# Tuning an antibody Fv against a THAP4-like β-barrel

The target is a THAP4-like heme-binding β-barrel domain from a Dictyosteliales slime mold. The antibody's site spans several barrel strands and the loops around them, with a mix of hydrophobic, polar and charged side chains. All structures and outcomes here are model predictions, not experimental findings.

Target sequence: MNIHSNISKFAFILGKWSGKGEGIYPTIQSFKYTEEMEFTTNGKPFIAYQQKTWNDQGSPLHCESGYLRFPPNGSIEWVISEPTGVTEIYEGRVENSDNGDTIKICFKLTNIQRTPTAKAPHTTNVHRNLVYNSKNNTLSYYLDMATEKTVELTRHLEAHFEKKN

Starting Fv, heavy chain (HC) and light chain (LC): VH: EVQLLESGGGLVQPGGSLRLSCAASGFDVDYYYGMWVRQAPGKGLEWVSGILSSMGLTVYADSVKGRFTISRDNSKNTLYLQMNSLRAEDTAVYYCAYIEVSRLSVDPEEIWGQGTMVTVSS VL: DIQMTQSPSTLSASVGDRVTITCRASQSIKSNLAWYQQKPGKAPKLLIYKASNLQSGVPSRFSGSGSGTEFTLTISSLQPDDFATYYCQQNYSTETFGQGTKVEIK

Here is the predicted structure of the unmutated complex.
Amino acid sequence: MNIHSNISKFAFILGKWSGKGEGIYPTIQSFKYTEEMEFTTNGKPFIAYQQKTWNDQGSPLHCESGYLRFPPNGSIEWVISEPTGVTEIYEGRVENSDNGDTIKICFKLTNIQRTPTAKAPHTTNVHRNLVYNSKNNTLSYYLDMATEKTVELTRHLEAHFEKKN
Amino acid sequence: EVQLLESGGGLVQPGGSLRLSCAASGFDVDYYYGMWVRQAPGKGLEWVSGILSSMGLTVYADSVKGRFTISRDNSKNTLYLQMNSLRAEDTAVYYCAYIEVSRLSVDPEEIWGQGTMVTVSS
Amino acid sequence: DIQMTQSPSTLSASVGDRVTITCRASQSIKSNLAWYQQKPGKAPKLLIYKASNLQSGVPSRFSGSGSGTEFTLTISSLQPDDFATYYCQQNYSTETFGQGTKVEIK
């Protein structure tokens, strides 16, 4: 497989990841779902991203897609589009691991846009975190959100994945 | 305009069955948690059941488990409650409601119907 | 199921009064509590979510507080439109409503 030198440091993320997620919402009980994330490369200096969720009968439900970009300044950029008509732009950085077994990439929302007919989220801040554990080859995903009315960053989504063969 | 129209209420004998419908217009139910909440005459609110088809979630109050089934027909934008083995204590006004549950929504928007009366009596 | 107990069951008040309604959960629900207003013959209306967040379009005289097992809804200066029945609702594990508090004109 041809892996561009700009992304080689993050080659651990490449592939298909499958696991279970949990959604936490203000007026309904939390619920669990099945989630898959896929990260692919074509030899160019970016990583393509796709995400899907399924119900327990195997029907595909939510999806999103986008790209991870690796500009020369050492930051990581994540551009995400959703079928609801929303586009999100994140800037991310690697945080220090505790002993080299863990790589955490913390993404903070820098821009959110919507089509004219899309429902407007009142979002003021979003953090998306990817946590890779090399000891057991697992990936975790966390989404924290704040709005004008819910001003503190609050956990909204969490998922835990294993590499799919 | 955004609207919910409940139908299917009425008088039914104990042990009978009834199916409630909640037709939605003006929004796409795929991005909403749908639920039924009932209120017996002169009594408080009781949550009955909820569904979020996009996440495979169906949940029921203990009082209705095994007797009631919540479902949704996306082609008709309609929520259903199938009520079997009805009892006198199921007599209530039944409201349908939708709550937005998008991945980027933490400020709930709720849409409620006007309610439909179910009377379980001989 | 988590039991939700409201007090008082009925409250008589005059326009301009400060009104306080309490809600107790049988176990910790953290901040997963909502307050609803219901007028006769109408569907419930969400006022407060996640214990203290004011729903869009709800007047600022309404406020909520609390966490864990004890929660309070406050109306700072009661208005004629506020005579209604109020329900707390937990959404930590399934969904459970309190029995309601009727606010009546004195």
């Amino acid at each position: 497989m041809n892996i561009h030198s700009n992304i080689s440091k993050f080659a651990f993320i490449l592939g298909k990841w499958s696991g279970k997620g949990e959604g936490i919402y203000p007026t309904i009980q939390s619920f669990k779902y099945t989630e898959e994330m896929e990260f692919t490369t074509n030899g160019k200096p970016f990583i393509a991203y796709q995400q899907k969720t399924w119900n327990d009968q195997g029907s595909p439900l939510h999806c999103e897609s986008g790209y991870l970009r690796f500009p020369p300044n050492g930051s990581i950029e994540w551009v995400i589009s959703e079928p609801t008509g929303v586009t999100e732009i994140y800037e991310g950085r690697v945080e220090n691991s505790d002993n080299g077994d863990t790589i955490k990439i913390c993404f903070k929302l820098t821009n959110i846009q919507r089509t004219p007919t899309a429902k407007a989220p009142h979002t003021t801040n979003v953090h998306r975190n990817l946590v890779y554990n090399s000891k057991n080859n697992t990936l975790s995903y966390y989404l924290d959100m704040a709005t004008e009315k819910t001003v503190e960053l609050t956990r909204h989504l969490e998922a835990h994945f294993e590499k799919k063969n | 305009e955004v609207q919910l129209l409940e139908s299917g209420g009425g008088l039914v004998q104990p042990g009978g069955s009834l199916r409630l419908s909640c037709a939605a217009s003006g929004f796409d139910v795929d991005y909403y948690y749908g639920m039924w909440v009932r209120q017996a005459p002169g009594k408080g609110l009781e949550w009955v059941s909820g569904i979020l088809s996009s996440m495979g979630l169906t949940v029921y109050a203990d009082s209705v488990k095994g007797r009631f089934t919540i479902s949704r027909d996306n082609s008709k934008n309609t929520l259903y409650l199938q009520m079997n083995s009805l009892r006198a204590e199921d007599t209530a006004v039944y409201y349908c409601a939708y709550i937005e549950v998008s991945r980027l929504s933490v400020d709930p928007e709720e849409i409620w119907g006007q309610g439909t009366m179910v009377t379980v009596s001989s | 199921d988590i039991q939700m107990t409201q007090s008082p069951s009925t409250l008589s008040a005059s326009v301009g009064d400060r009104v306080t309604i309490t809600c107790r959960a049988s176990q910790s629900i953290k901040s997963n509590l909502a307050w609803y207003q219901q007028k006769p013959g109408k569907a419930p209306k969400l006022l407060i979510y996640k214990a203290s967040n004011l729903q869009s379009g709800v007047p600022s005289r309404f406020s909520g507080s609390g966490s864990g097992t004890e929660f309070t809804l406050t109306i700072s200066s009661l208005q004629p439109d506020d005579f209604a029945t109020y329900y707390c609702q937990q959404n930590y594990s399934t969904e459970t409503f309190g029995q309601g508090t009727k606010v009546e004109i004195k």

Numbering runs sequentially along each chain. Antibody residues carry HC or LC, and unprefixed residues belong to the target. Each mutant is built on, and compared with, the working design, meaning the best one so far.

## The P26–Q29 loop and neighboring strand

The first substitution is LC N91H. This CDR3 asparagine hydrogen-bonds to the backbone of P26 and T27 and rests against T27 and I28. The change is predicted to be beneficial, and the mutant becomes the working design. Histidine keeps the P26 bond, gives up the one to T27, and lies against all three residues. Its ring probably covers more of the loop while still donating a hydrogen bond.

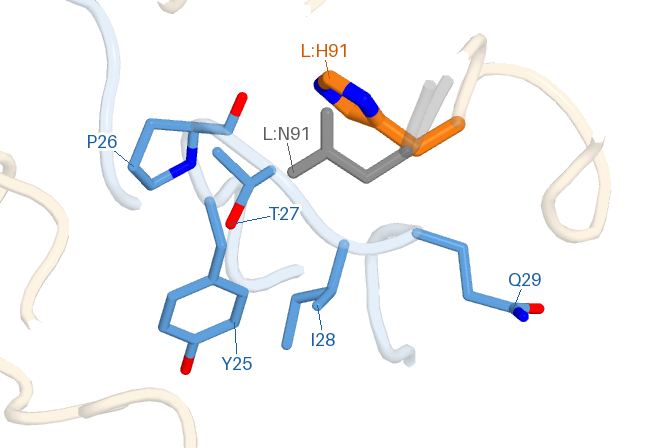
LC N91H beside Y25–Q29, with the old side chain in gray, the new one in orange and target residues in blue. Only one of the repeated predictions is pictured each time, with dashes for its possible hydrogen bonds; the discussion ignores those that don't recur across predictions.

HC L57T + LC E95Q alters a leucine that contacts F31 and a glutamate that contacts I28. The pair is predicted to be beneficial and is carried forward. The threonine only grazes N55, while the glutamine stays on I28 and adds a hydrogen bond to Q29. An uncharged amide may suit this loop better than a carboxylate, though neither substitution is tested alone.

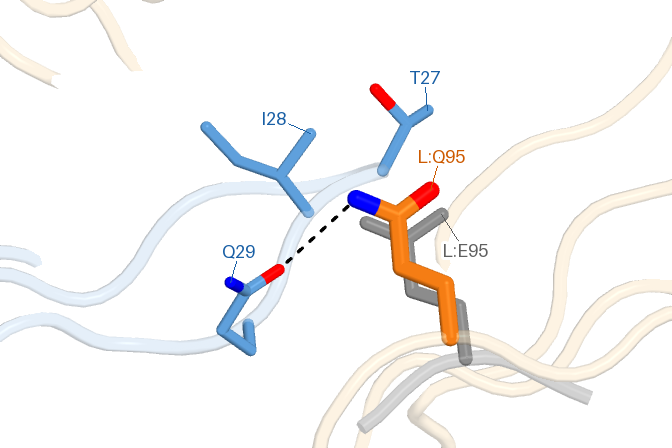
LC E95Q next to T27, I28 and Q29.

## The barrel strands and the T84 edge

HC R103S shortens a CDR3 arginine that hydrogen-bonds to H62, touches L157 and forms a salt bridge with E64, close to the positive R128. This is predicted to be neutral, so the working design stands. Serine keeps only the main-chain bond to H156. Relief from R128 repulsion may offset the lost contacts.

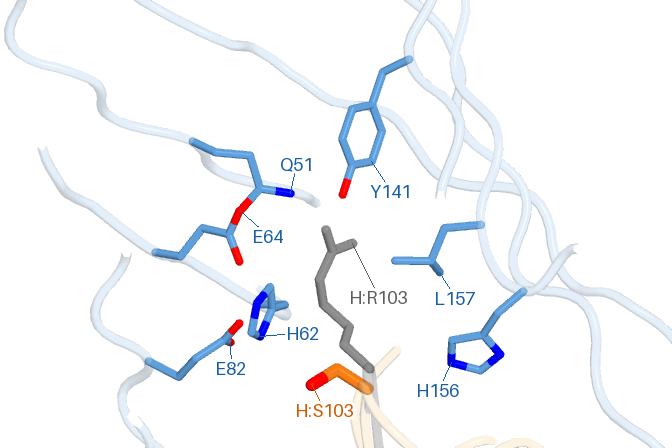
HC R103S among H62, E64, H156 and L157.

In HC L104N + LC H91W, the leucine starts against V86, E88 and M145, and the histidine on the P26–I28 loop. The combination is predicted to be neutral and is not kept. Asparagine hydrogen-bonds to E82 and T84, while tryptophan covers the loop without the P26 backbone bond. Gains and losses may cancel.

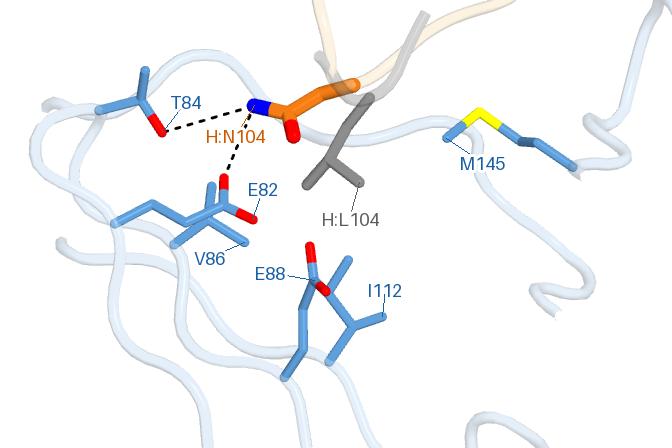
HC L104N near E82, T84, V86, E88 and M145.

HC Y31Q + HC E100D changes a tyrosine resting on T84 and a glutamate paired with K119. The effect is predicted to be neutral. Aspartate preserves the salt bridge, and glutamine merely brushes T84 and K119, suggesting that the tyrosine contributes little.

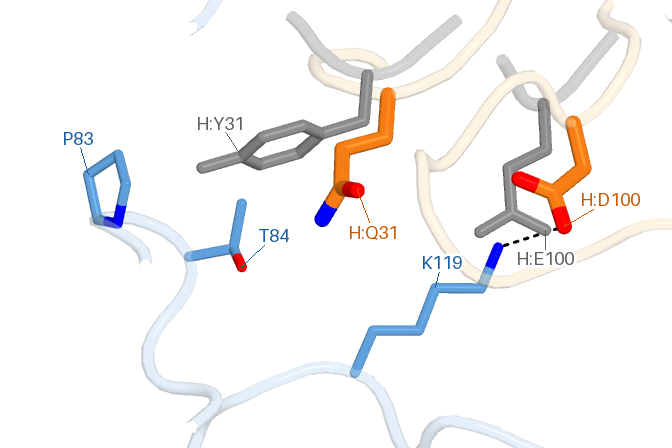
HC Y31Q + HC E100D beside T84 and K119.

HC R103F + LC Q95R replaces the arginine at H62 and E64 along with the glutamine bonded to Q29. This mutant is predicted to be strongly deleterious. The model cannot place the antibody with confidence, so contacts offer no explanation, and this mutant alone cannot show which substitution is responsible.

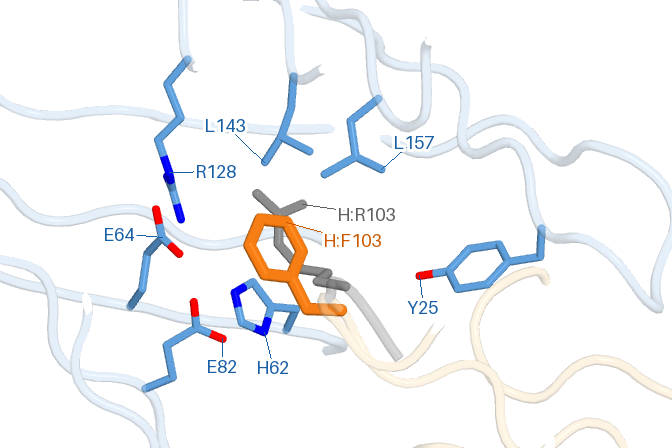
HC R103F with H62, E64, R128 and L157.

HC R103N puts a small amide in place of the same arginine, again removing the E64 salt bridge. The result is predicted to be neutral. Asparagine hydrogen-bonds to H62 and E82 and retains the main-chain bond to H156. As with serine, the positive charge appears dispensable.

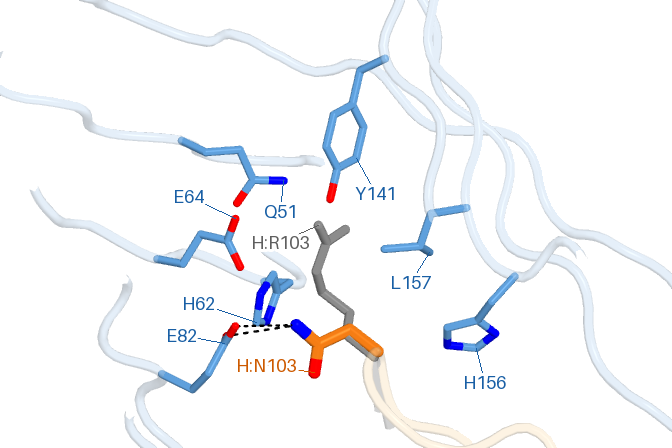
HC R103N near H62, E64, E82 and H156.

HC Y31I revisits the tyrosine on T84, this time alone. It is predicted to be neutral, leaving the working design unchanged. Isoleucine leaves T84 and scarcely reaches K119, which supports a peripheral role for this position.

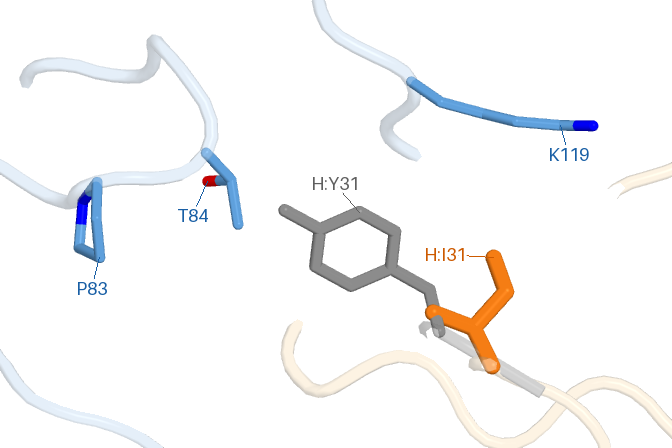
HC Y31I by P83, T84 and K119.

## The T147–H156 stretch

HC D107Q + LC K50L changes a lysine lying on P26 and an aspartate that hydrogen-bonds to T147 and to both the side chain and backbone of T150. The pair is predicted to be strongly deleterious. Leucine touches P26 and T154, but glutamine retains only a contact with K149. HC S102 also loses its main-chain bond to H156, and HC V106 leaves T150 and H156. A short carboxylate may be needed to hold CDR3 in place, although the LC substitution could contribute.

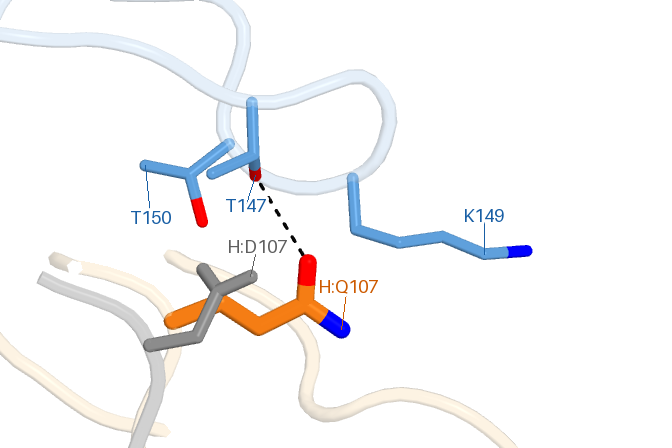
HC D107Q facing T147, K149 and T150.

HC S105M + LC Y49N replaces a serine that hardly touches M145 and H156, and a tyrosine that rests on P26 and hydrogen-bonds to T150. This is predicted to be deleterious. Methionine reaches Y25, P26 and H122, while asparagine keeps P26 but loses the T150 bond. Neighboring CDR3 residues gain contacts at P121 and H122, yet the same HC S102 and HC V106 contacts disappear. The loop seems to shift, and its new contacts apparently fail to repay the old.

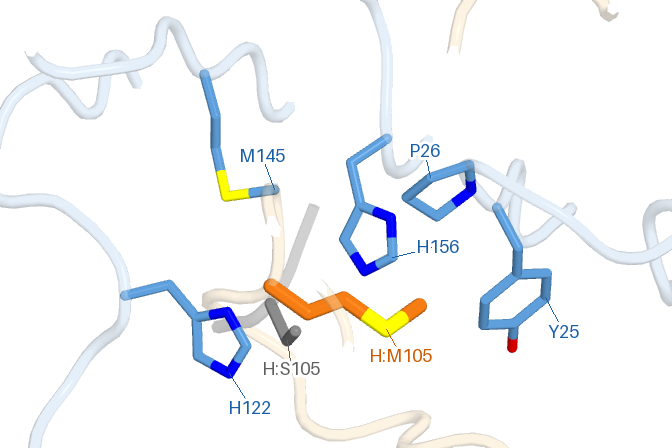
HC S105M among Y25, P26, H122, M145 and H156.

## Heavy-chain loops across the barrel

HC T58I + HC L104Y combines a threonine that has no steady target contact with the leucine on V86, E88 and M145. The mutant is predicted to be beneficial and becomes the working design. Tyrosine hydrogen-bonds to E82 and packs against E82 and T84, a plausible fit for a ring with a polar tip. Isoleucine makes no steady contact either, but nearby HC M55 gains F31 and HC Y33 gains Q29, so an indirect contribution is possible.

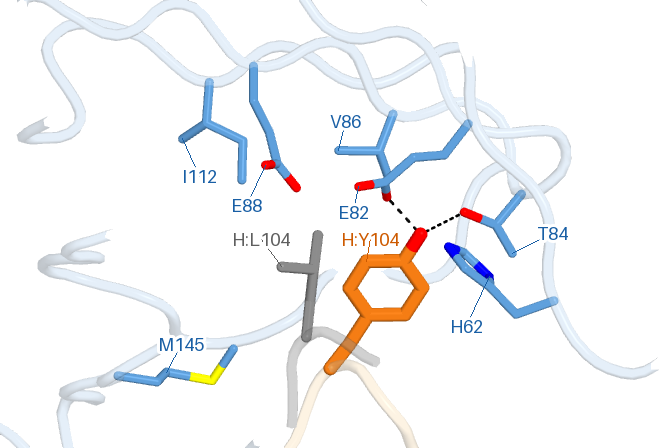
HC L104Y near E82, T84, V86, E88 and M145.

HC R103F now appears alone, in a design where the arginine hydrogen-bonds to Y33 and H62 and touches L157. It is predicted to be neutral and is not adopted. Phenylalanine nestles against Y33, L61, H62 and L157 and keeps the H156 main-chain bond, apparently trading polar contacts for hydrophobic ones. That casts suspicion on LC Q95R in the earlier pair, although the background has since changed.

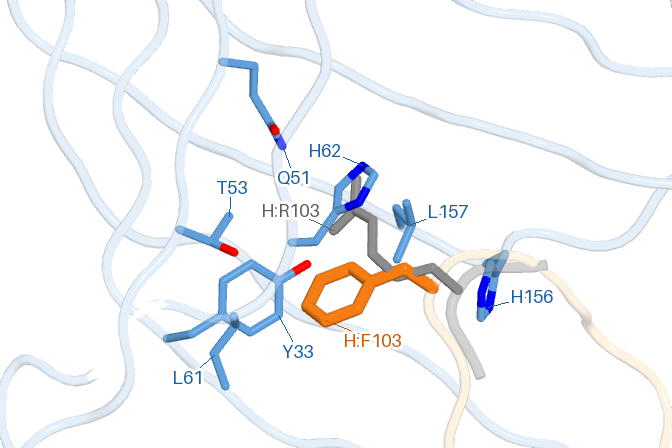
HC R103F among Y33, L61, H62 and L157.

HC S102R + HC D107N alters the serine whose main chain bonds to H156 and the aspartate bonded to T147 and T150. The outcome is predicted to be strongly deleterious. Arginine bonds to the A120 backbone but sits against the like-charged K119, and asparagine barely reaches the threonines. Either could be costly, but this is the second amide at HC 107 to lose those hydrogen bonds.

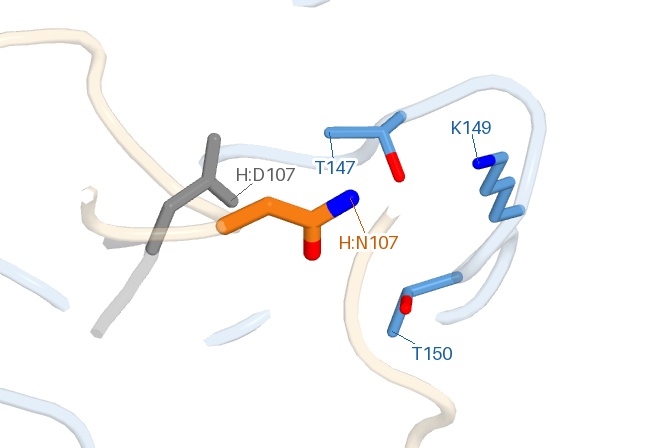
HC D107N beside T147, K149 and T150.

HC Y33M + HC G56N replaces a tyrosine spanning I28, Q29 and F31, and a glycine at the fringe of N55 and Q57. Together they are predicted to be deleterious. Methionine keeps I28 and F31 but loses Q29, asparagine adds no firm contact, and the backbone bond to N55 moves from HC S54 to HC M55. Reduced aromatic packing or strain from replacing glycine could be responsible.

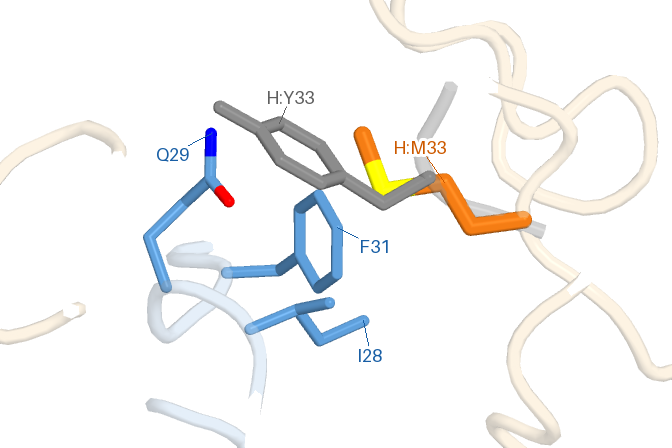
HC Y33M against I28, Q29 and F31.

HC Y104R exchanges the tyrosine on E82 and T84 for a positive side chain. The substitution is predicted to be neutral, and tyrosine stays. Arginine forms salt bridges with E64 and E82 but approaches R128, which may limit the gain.

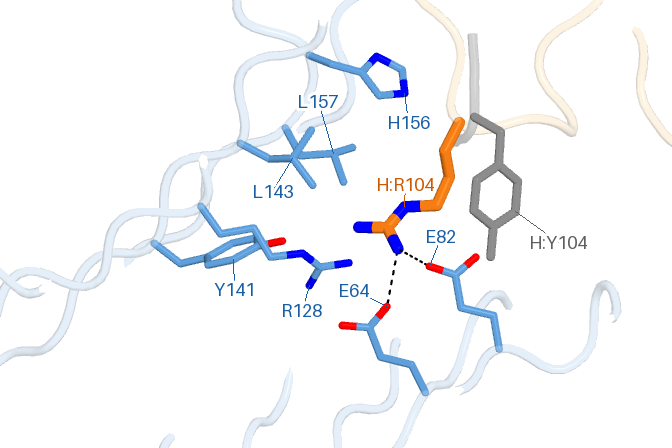
HC Y104R near E64, E82 and R128.

## What this target wants from a binder

The best design carries HC L57T + HC T58I + HC L104Y + LC N91H + LC E95Q. It is predicted to be far better than the start, with a confidently modelled interface.

Final sequences: VH: EVQLLESGGGLVQPGGSLRLSCAASGFDVDYYYGMWVRQAPGKGLEWVSGILSSMGTIVYADSVKGRFTISRDNSKNTLYLQMNSLRAEDTAVYYCAYIEVSRYSVDPEEIWGQGTMVTVSS VL: DIQMTQSPSTLSASVGDRVTITCRASQSIKSNLAWYQQKPGKAPKLLIYKASNLQSGVPSRFSGSGSGTEFTLTISSLQPDDFATYYCQQHYSTQTFGQGTKVEIK

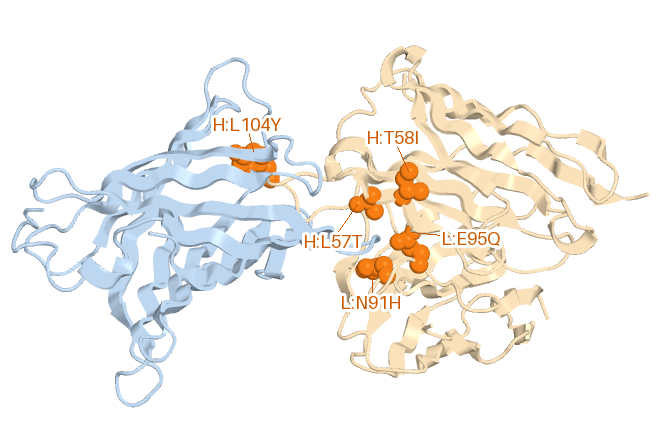
The final complex, with the target in pale blue, the Fv in pale orange and the substituted side chains as orange spheres.

Along P26–F31, the predictions favor a ring that hydrogen-bonds to the P26 backbone at LC 91, an uncharged amide at LC 95, and tyrosines at HC 33 and LC 49. On the T147–H156 side, they favor aspartate at HC 107 and small residues at HC 102 and HC 105, preserving the H156 contacts of HC S102 and HC V106. HC 104 does well with a long, polar-tipped side chain that reaches E82, whether tyrosine or arginine. HC 31 and HC 103 tolerate varied chemistry, and either acid at HC 100 pairs with K119.

The predictions argue against losing the hydrogen bonds to T147 and T150, pulling HC CDR3 away from H156, replacing HC G56, or placing arginine at HC 102 or LC 95. These cautions all come from paired substitutions, so each individual assignment remains an inference.